Scientist: A threonine on a loop of the target, dTTP/UTP pyrophosphatase from Eubacteriales, lies against side chains from the first and second helices of our 93-residue minibinder.

The target sequence is: MPKKVGVVEKRGMTLEKRRLILASASPRRREILADMGLRFQVLPACGEEKLETADPVEAVKSLALQKAREVADRTKEPALVIGSDTVVASGNKILGKPQDKEDAFRMLKELQGASHMVYTGVAVIDTVTGGLLVHFAEGTKVSMYPMTDAWIRSYIGTGEPMDKAGAYAIQGGCMPYIREIQGEYTTVVGFPAARFYQELLKMGVDLQKPEEEEYYEF

The starting binder is: GVSAEEVMRLFYEFLEALEGLIELTEEAGEDPELAERYKRLKELKSEFKRRFRSLTERLFSAKDRGDEEAAERVAEEMAELTRELVEEVERAQ

In silico complex, binder last:
């Protein structure tokens, strides 16, 4: 029994949907996006990071953009490409990953018993328009209990600090010394989930798609 | 003033229409005039995407500085870019 044939005018181009691509190798960012219920592809940026500023906010925004642009420039399908970068800032000084155990000790001595900022930058590039859709930095204040020198050296001995900005992880062995935070928790972990969602909503991107739809409409 | 979000959406919508036009021109085929039109439309898409990318970066830079006048000026430039693209696409047809 033949179906009734209607005239269906399909646009020759259907670019309303985009894949979501995370331009980061970070397991923590991947976990945060997955915990948001998002489906995405991971394509890490591999280029040399070029930092031209000492300002923590501008640094994370610049590096987030660099990562997103590298991946977006080599992405041919319709996609939203997410770049991100995280720094620990004490007194507007960026604390990177420690160079060695003595550097890690110095960093933790500076952070213990005090407050500091964690900034995470996010850039989202839409490959269809080529344009920057979202670009921001989110900051969360972290306050720590005092640490003894002996405890700091024991923590460094675990190895956990050595691949972390500021020589610590909020979700690791340093957890008993995190007194409080003011701001988004996920920013400190490595991706400002709430701010990211809200900035996309402002741009008309609704990430609340049903489970059976694997693309995000724009 | 026109909001930046509205201008970005407008540019996306027009670029999407341009992509559709490019596909239709390619499908219509082997006519030399259509081949030349196809090439021109692709060149316009590439050029205008590049210019739009630059403007969006300037927009966010202005917003970061809190420079509302600069942000509004960039949004106006984005609107002008979109109008220029419309005109160039019409000429290429």
């Amino acid at each position: 029994m033949p179906k009734k044939v209607g005239v269906v005018e399909k646009r020759g181009m259907t670019l309303e949907k985009r894949r979501l691509i995370l331009a980061s190798a970070s397991p923590r960012r991947r976990e945060i996006l997955a915990d948001m219920g998002l489906r995405f592809q991971v394509l890490p940026a591999c280029g040399e990071e070029k930092l031209e500023t000492a300002d923590p906010v501008e640094a994370v925004k610049s590096l987030a953009l660099q990562k997103a642009r590298e991946v977006a420039d080599r992405t041919k399908e319709p996609a939203l490409v997410i770049g991100s970068d995280t720094v620990v800032a004490s007194g507007n000084k960026i604390l990177g990953k420690p160079q060695d155990k003595e550097d890690a000790f110095r960093m933790l001595k500076e952070l213990q018993g005090a407050s500091h900022m964690v900034y995470t930058g996010v850039a989202v590039i839409d490959t269809v328009t080529g344009g920057l859709l979202v670009h921001f930095a989110e900051g969360t204040k972290v306050s720590m209990y005092p640490m003894t020198d002996a405890w700091i050296r024991s923590y460094i001995g675990t190895g956990e600090p050595m691949d972390k900005a500021g020589a610590y992880a909020i979700q690791g062995g340093c957890m008993p010394y995190i007194r409080e935070i003011q701001g988004e928790y996920t920013t400190v972990v490595g991706f400002p989930a709430a701010r990211f969602y809200q900035e996309l909503l402002k741009m008309g991107v609704d990430l609340q798609k049903p489970e059976e739809e694997e693309y995000y409409e724009f | 003033g026109v909001s930046a979000e509205e201008v970005m959406r407008l540019f996306y919508e027009f670029l999407e229409a341009l992509e559709g036009l490019i596909e239709l021109t390619e499908e219509a085929g082997e006519d030399p005039e259509l081949a030349e039109r196809y090439k021109r439309l692709k060149e316009l898409k590439s050029e205008f995407k590049r210019r739009f990318r630059s403007l969006t970066e300037r927009l966010f830079s202005a917003k970061d500085r809190g420079d509302e006048e600069a942000a509004e000026r960039v949004a106006e430039e984005m609107a002008e870019l979109t109008r220029e693209l419309v005109e160039e696409v019409e000429r290429a047809q």

How should I read what happens around that threonine, Thr129?

Colleague: Every structure and effect on binding here comes from prediction, so treat them as plausible guesses rather than measurements. Each mutant is compared with the parent, the best design so far.

Scientist: Take the binder's Glu23 to Ile with Phe60 to Ile. What do the old residues touch?

Colleague: Glu23, on helix 1, has no lasting target contact. Phe60, on helix 2, covers the target's Leu132, Leu133, Val134 and His135. Predicted affinity falls sharply, and the mutant has no reliable pose. A shorter, branched side chain may cover that strand poorly, though either mutation could be responsible.

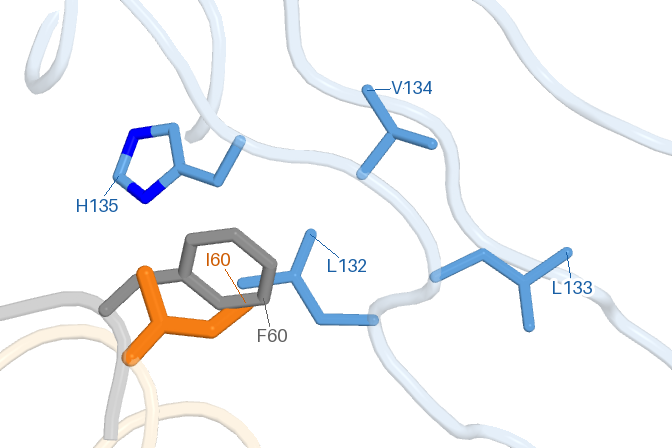
Phe60 to Ile beside target Leu132 to His135, with the old side chain gray, the new one orange and target residues blue. Here and below, any dashes link polar atoms that lie close in one sampled model; some don't hold up in repeat predictions, and the text doesn't count them.

Scientist: What about Tyr12 to Val?

Colleague: Tyr12, on helix 1, hydrogen-bonds to the target's Arg18 and Glu16 backbone, and lies against Arg18, Val128, Thr129 and Phe218. The mutant is expected to be a stronger binder and becomes the parent. Val12 touches only Phe218, but the pose shifts and the binder's Glu16 now presses against the target's Glu16. Perhaps removing the bulky ring lets the helix settle better, outweighing the lost hydrogen bonds.

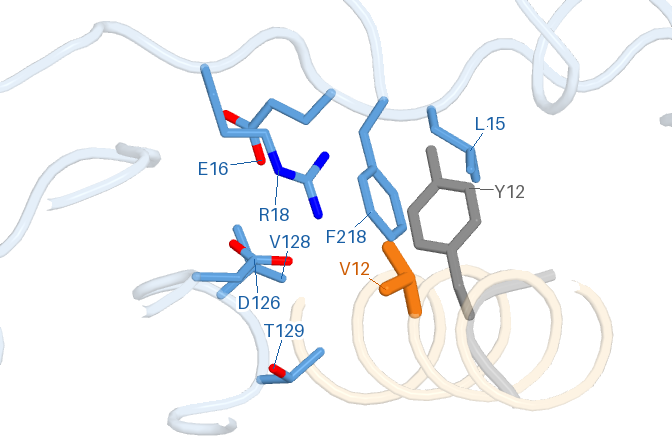
Tyr12 to Val, with target Glu16, Arg18, Val128, Thr129 and Phe218.

Scientist: And Arg53 to Leu?

Colleague: Arg53, on helix 2, forms a salt bridge with the target's Asp73 and rests against Gly130 and the like-charged Arg69. This mutant comes out behind in the prediction. Leu53 touches Arg69 and Gly131, and the binder's Val12 and Glu57 gain contacts, but the salt bridge is gone. Pairing with Asp73 seems worth the nearby positive charge.

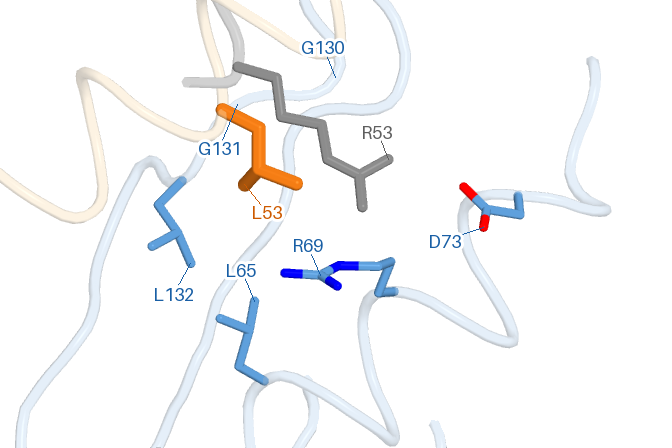
Arg53 to Leu, with target Arg69, Asp73, Gly130 and Gly131.

Scientist: Suppose we combine Lys49 to Glu and Glu57 to Val.

Colleague: Both are on helix 2. Lys49 hydrogen-bonds to the backbone of target Thr127 and touches Thr129, while Glu57 pairs with target Arg69. The calculation strongly disfavors the combination and finds no dependable pose. Glutamate cannot donate a hydrogen bond to a backbone carbonyl, and valine cannot form a salt bridge, so either loss could matter.

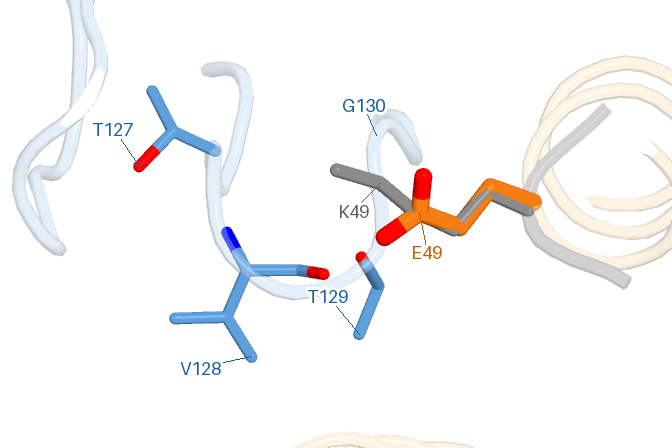
Lys49 to Glu, laid onto the parent's pose, with target Thr127 to Gly130.

Scientist: How does Thr56 to Val with Glu57 to Tyr fare?

Colleague: Thr56 sits against the target's Gly131 and Leu132 and hydrogen-bonds to the Leu132 backbone, next to Glu57's bridge with Arg69. Together the mutations are predicted to diminish binding greatly, leaving the pose uncertain. Valine has threonine's shape without its hydroxyl, and tyrosine lacks the negative charge. Both polar links presumably go, and their costs can't be separated.

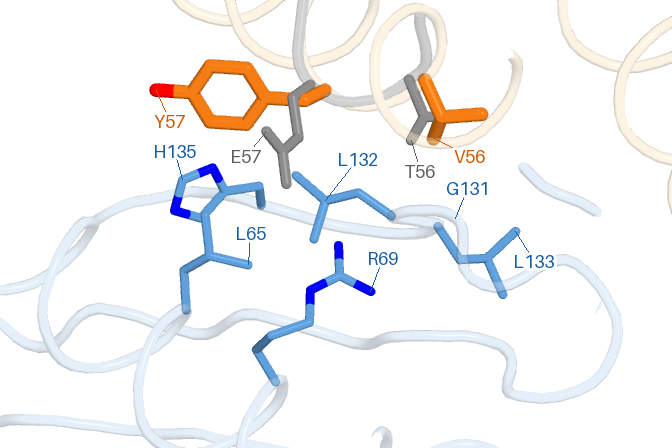
Thr56 to Val and Glu57 to Tyr, laid onto the parent's pose, with target Arg69, Gly131 and Leu132.

Scientist: What happens with Leu15 to Asn and Glu57 to His?

Colleague: The binder's Leu15, on helix 1, rests on target Val128, and Glu57 has its Arg69 bridge. This is expected to be a much weaker binder, with no trustworthy placement. Polar asparagine probably suits a valine surface poorly. However, every mutant so far that removes the charge at 57 has lost its pose, so that could be the cause instead.

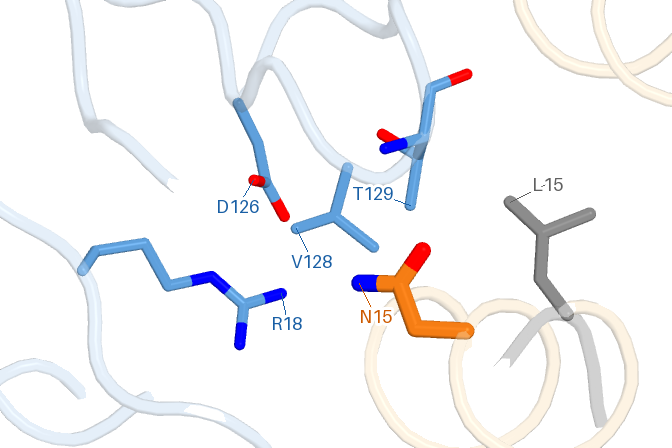
Leu15 to Asn, laid onto the parent's pose, with target Val128 and Thr129.

Scientist: Consider Glu5 to Ala, Glu16 to Ser and Phe60 to Met.

Colleague: Glu5 touches the target's Met203. The binder's Glu16 bridges to Arg18 and hydrogen-bonds to the backbone of the target's Glu16, despite their like charges. Phe60 covers the strand. Predicted affinity is about level, so the parent stays. In a shifted pose, Ala5 still meets Met203, Ser16 only grazes target Leu15, and Met60 keeps the ring's partners. A long, flexible hydrophobic chain can apparently stand in at 60, unless the other mutations mask a cost.

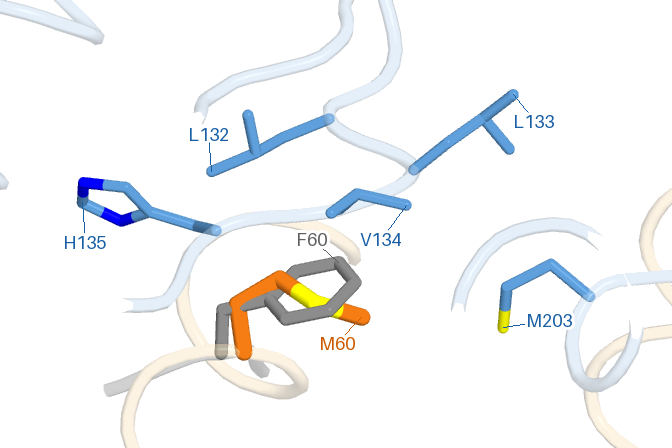
Phe60 to Met, with target Leu132 to His135 and Met203.

Scientist: And Phe11 to Trp, Glu13 to Ser and Phe60 to Tyr?

Colleague: On helix 1, Phe11 lies on the target's Thr129 and Glu13 on its Met13, while Phe60 spans Leu132 to His135. The mutant comes out far behind in the prediction. Trp11 and Tyr60 add hydrogen bonds to the Thr129 and Leu133 backbones, respectively, but Ser13 loses contact. The pose also shifts, separating Glu5 from Met203 and Leu15 from Val128, and breaking Glu16's backbone bond. The new bonds may not repay that disturbed fit.

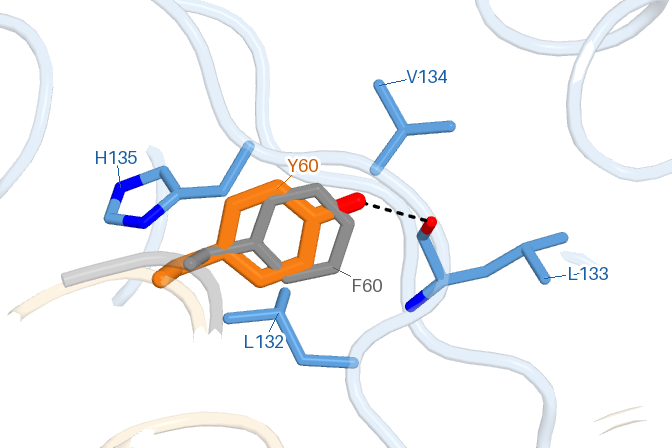
Phe60 to Tyr, with target Leu132 to His135.

Scientist: What of Phe14 to Tyr, Ser61 to Ala and Asp64 to Ser?

Colleague: Phe14 and Ser61 have no persistent target contacts. Asp64, on helix 2, forms a salt bridge with the target's Lys61. The calculation favors this mutant, and all three mutations pass into the parent. Tyr14 and Ala61 remain out of contact, while Ser64 hydrogen-bonds to the target's Glu58 and Lys61. A neutral hydroxyl may suit those opposite charges better than an acid does, though alanine could also help by steadying the helix.

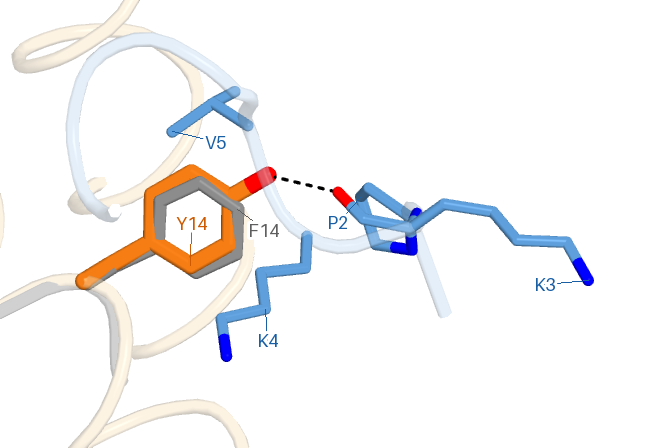
Phe14 to Tyr, with the old binder laid onto the new pose, near target Pro2 to Val5.

Scientist: Does Leu24 to Asp alter anything?

Colleague: Leu24, on helix 1, has no regular target partner. The prediction is essentially unchanged, and the parent is kept. Asp24 finds no partner either, which may explain the tolerance. Ser64 loses its bond to Glu58, so that bond alone appears dispensable.

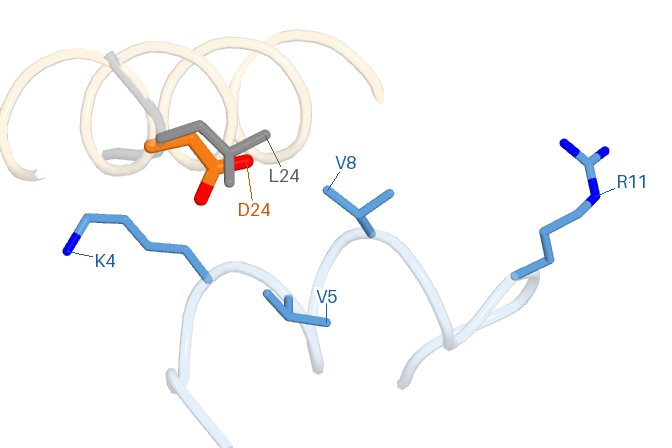
Leu24 to Asp, with target Lys4, Val5, Val8 and Arg11.

Scientist: How about Arg9 to Met with Phe52 to Ile?

Colleague: In this parent, Arg9 on helix 1 hydrogen-bonds to the backbones of target Gly204 and Phe218 and leans on Phe218. Phe52, on helix 2, lies over Thr129 and Gly131. Predicted affinity falls steeply, and no convincing pose emerges. Methionine cannot reproduce arginine's hydrogen bonds, and isoleucine lacks a flat face to lay against a glycine-rich loop. Either might account for it.

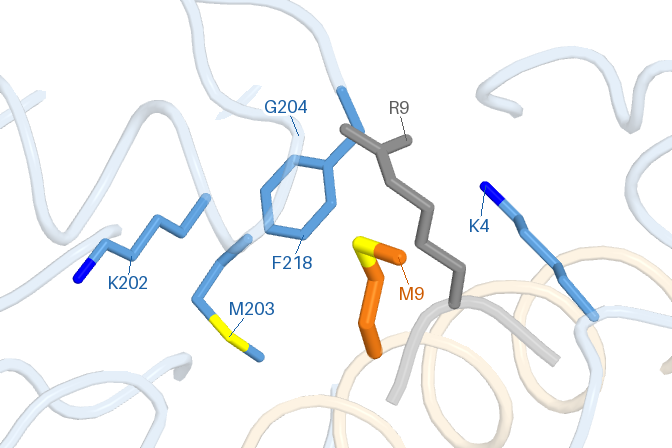
Arg9 to Met, with target Lys202, Met203, Gly204 and Phe218.

Scientist: What does Phe60 to Trp do alone?

Colleague: It replaces the ring covering target Leu132 to His135, and comes out about even in the prediction, so Phe60 stays. Trp60 keeps those contacts and hydrogen-bonds to the Leu133 backbone, while Arg9 no longer leans on Phe218 and Ser64 loses Glu58. There seems to be room for a larger ring, without net benefit.

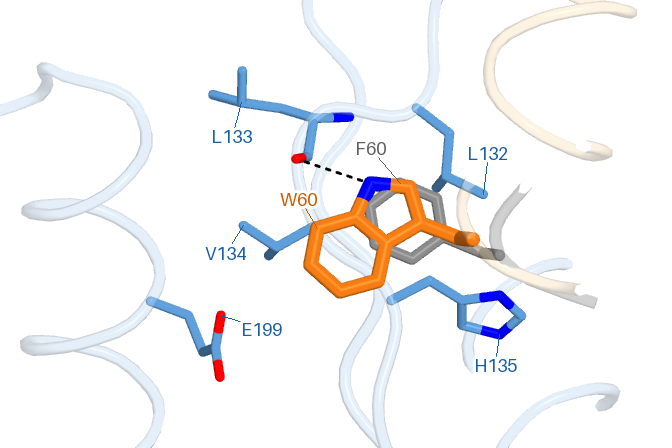
Phe60 to Trp, with target Leu132 to His135 and Glu199.

Scientist: And Phe60 to Tyr alone?

Colleague: Starting from the same strand contacts, this mutation is predicted to diminish binding severely, and the pose becomes unreliable. Tyr60 could therefore have been enough to hurt the earlier triple mutant. Bulk alone is no explanation, since tryptophan fits. The hydroxyl may be awkward to accommodate, but the contacts don't establish why.

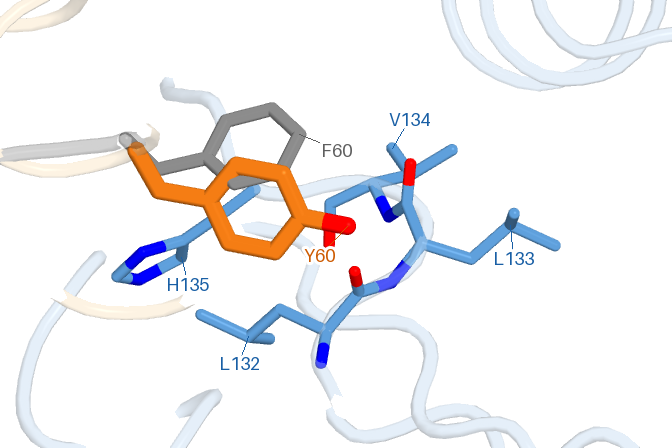
Phe60 to Tyr, laid onto the parent's pose, with target Leu132 to His135.

Scientist: Take Leu15 to Phe with Thr25 to Leu.

Colleague: The binder's Leu15 now touches the target's Val128 and Thr129, while Thr25, also on helix 1, makes no steady contact. Predicted affinity rises, and this becomes the parent. Phe15 keeps both partners, and Leu25 has none. Arg9 trades its packing on Phe218 for Met203 and a bond to the Lys202 backbone, and Lys49 reaches Gly130. The broader ring may cover the loop better, or leucine may stabilize the helix.

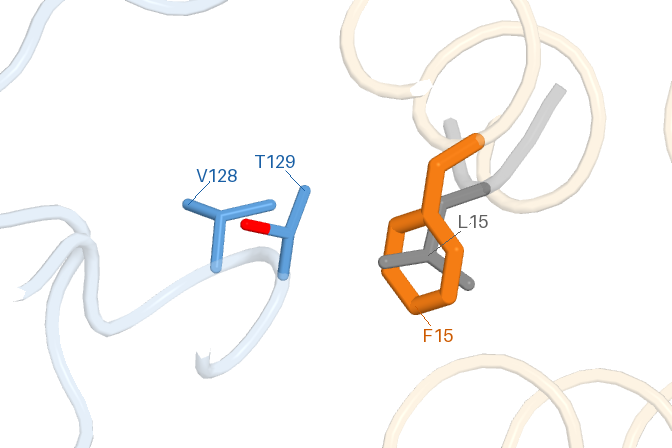
Leu15 to Phe, with target Val128 and Thr129.

Scientist: What about Thr56 to Ser, Phe60 to Leu and Ser64 to Asp?

Colleague: Along helix 2, Thr56 holds the target's Gly131 and Leu132, Phe60 covers the strand, and Ser64 bonds to Glu58 and Lys61. The mutant is expected to be a weaker binder. Ser56 preserves threonine's contacts, including the backbone hydrogen bond, but Leu60 misses Leu133. Asp64 regains the Lys61 bridge while placing negative charge near Glu58. Reduced coverage and repulsion are both plausible causes.

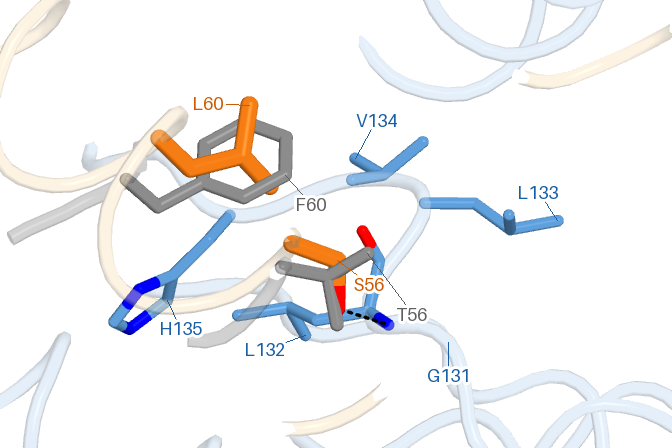
Phe60 to Leu and Thr56 to Ser, with target Gly131 to His135.

Scientist: And Glu57 to Asp with Glu90 to Arg?

Colleague: Glu57 bridges to target Arg69 and now touches Leu132 too. Glu90, on helix 3, has no target partner. The calculation shows no real preference, so the parent remains. Asp57 gives up Leu132 but keeps the bridge, and Arg90 stays out of contact. Charge seems to count for more than length at 57.

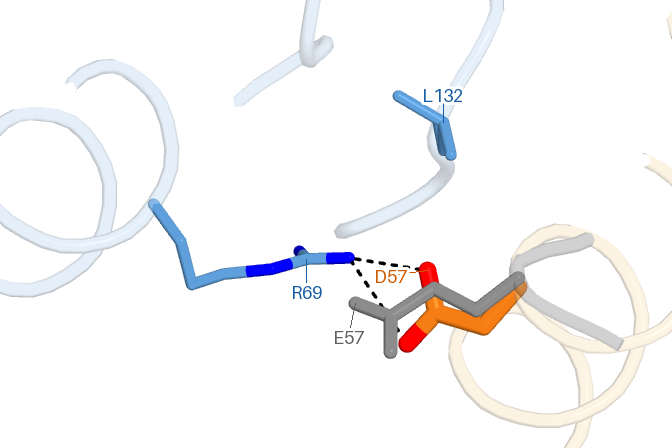
Glu57 to Asp, with target Arg69 and Leu132.

Scientist: What if Glu57 to Asp comes with Leu24 to Gln and Ala92 to Trp?

Colleague: Glu57 has those same partners, Leu24 touches the target's Lys3 in this parent, and Ala92 on helix 3 has no contact. Predicted affinity holds roughly steady, and nothing is carried forward. Asp57 again pairs with Arg69, while neither Gln24 nor Trp92 engages the target. The Lys3 contact probably contributes little.

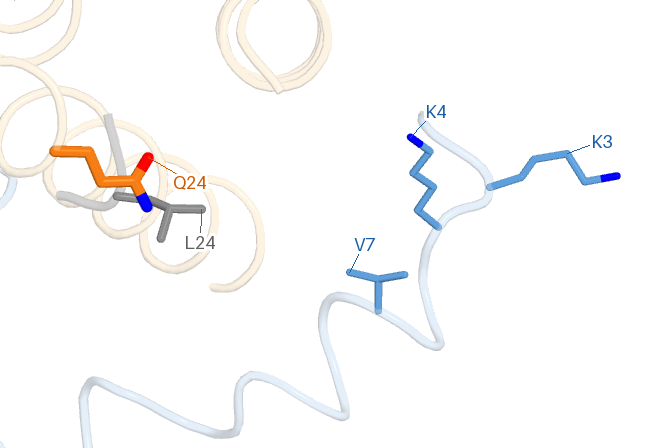
Leu24 to Gln, with target Lys3, Lys4 and Val7.

Scientist: How does Arg53 to Met with Phe60 to Ala come out?

Colleague: Arg53 pairs with the target's Asp73 beside Arg69, and Phe60 lies across Leu132 to His135. This mutant is heavily disfavored by the calculation and has no credible pose. Methionine cannot make the salt bridge, and alanine likely leaves the strand bare. Both fit earlier results, but their shares are unknown.

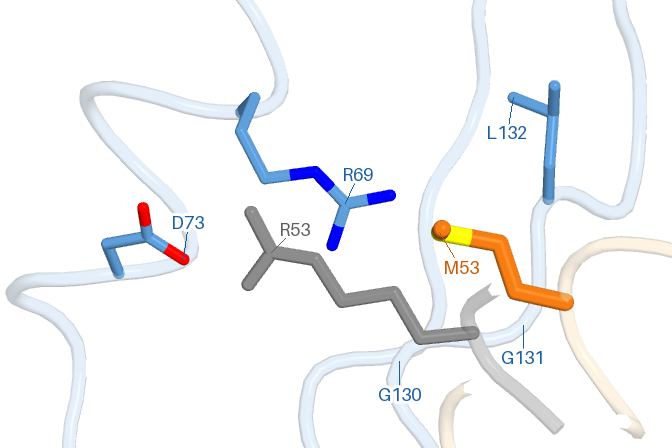
Arg53 to Met, with target Arg69, Asp73 and Gly130 to Leu132.

Scientist: Which design is best overall?

Colleague: The current parent, carrying Tyr12 to Val, Phe14 to Tyr, Leu15 to Phe, Thr25 to Leu, Ser61 to Ala and Asp64 to Ser. It is expected to be a much stronger binder than the start, and its interface is predicted with confidence.

Its sequence is: GVSAEEVMRLFVEYFEALEGLIELLEEAGEDPELAERYKRLKELKSEFKRRFRSLTERLFAAKSRGDEEAAERVAEEMAELTRELVEEVERAQ

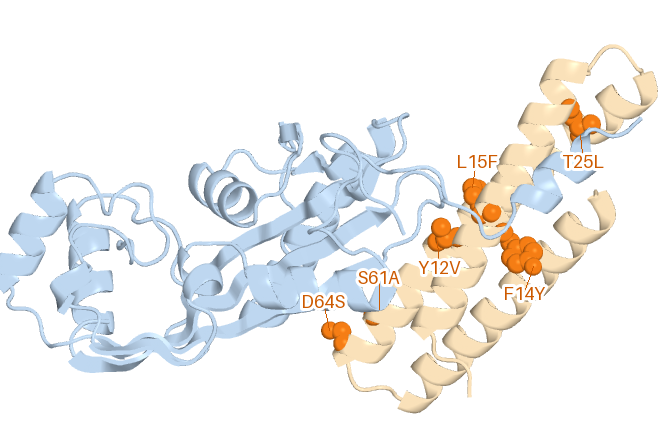
The whole final complex, with the target pale blue, the binder pale orange and side chains that differ from the start as orange spheres.

Scientist: So what does this target want from a binder?

Colleague: The predictions favor hydrophobic cover over its loop and strand from Val128 to His135. The binder's Phe11, Phe15 and Phe52 lie on the loop, with compact valine preferred to tyrosine at 12. Phe60 covers the strand, where tryptophan and apparently methionine also serve.

Around that cover, they favor Arg53 for target Asp73, an acid at 57 for Arg69, and probably serine at 64 beside Glu58 and Lys61. Arg9, Lys49 and a hydroxyl at 56 hydrogen-bond to the target's backbone and look worth keeping, though they change only alongside other mutations. Positions 24, 90 and 92 seem permissive.

The predictions argue against tyrosine at 60 and leucine at 53. Less certainly, they also argue against small or branched aliphatic side chains at 60, a polar residue at 15, and removing the charge at 57.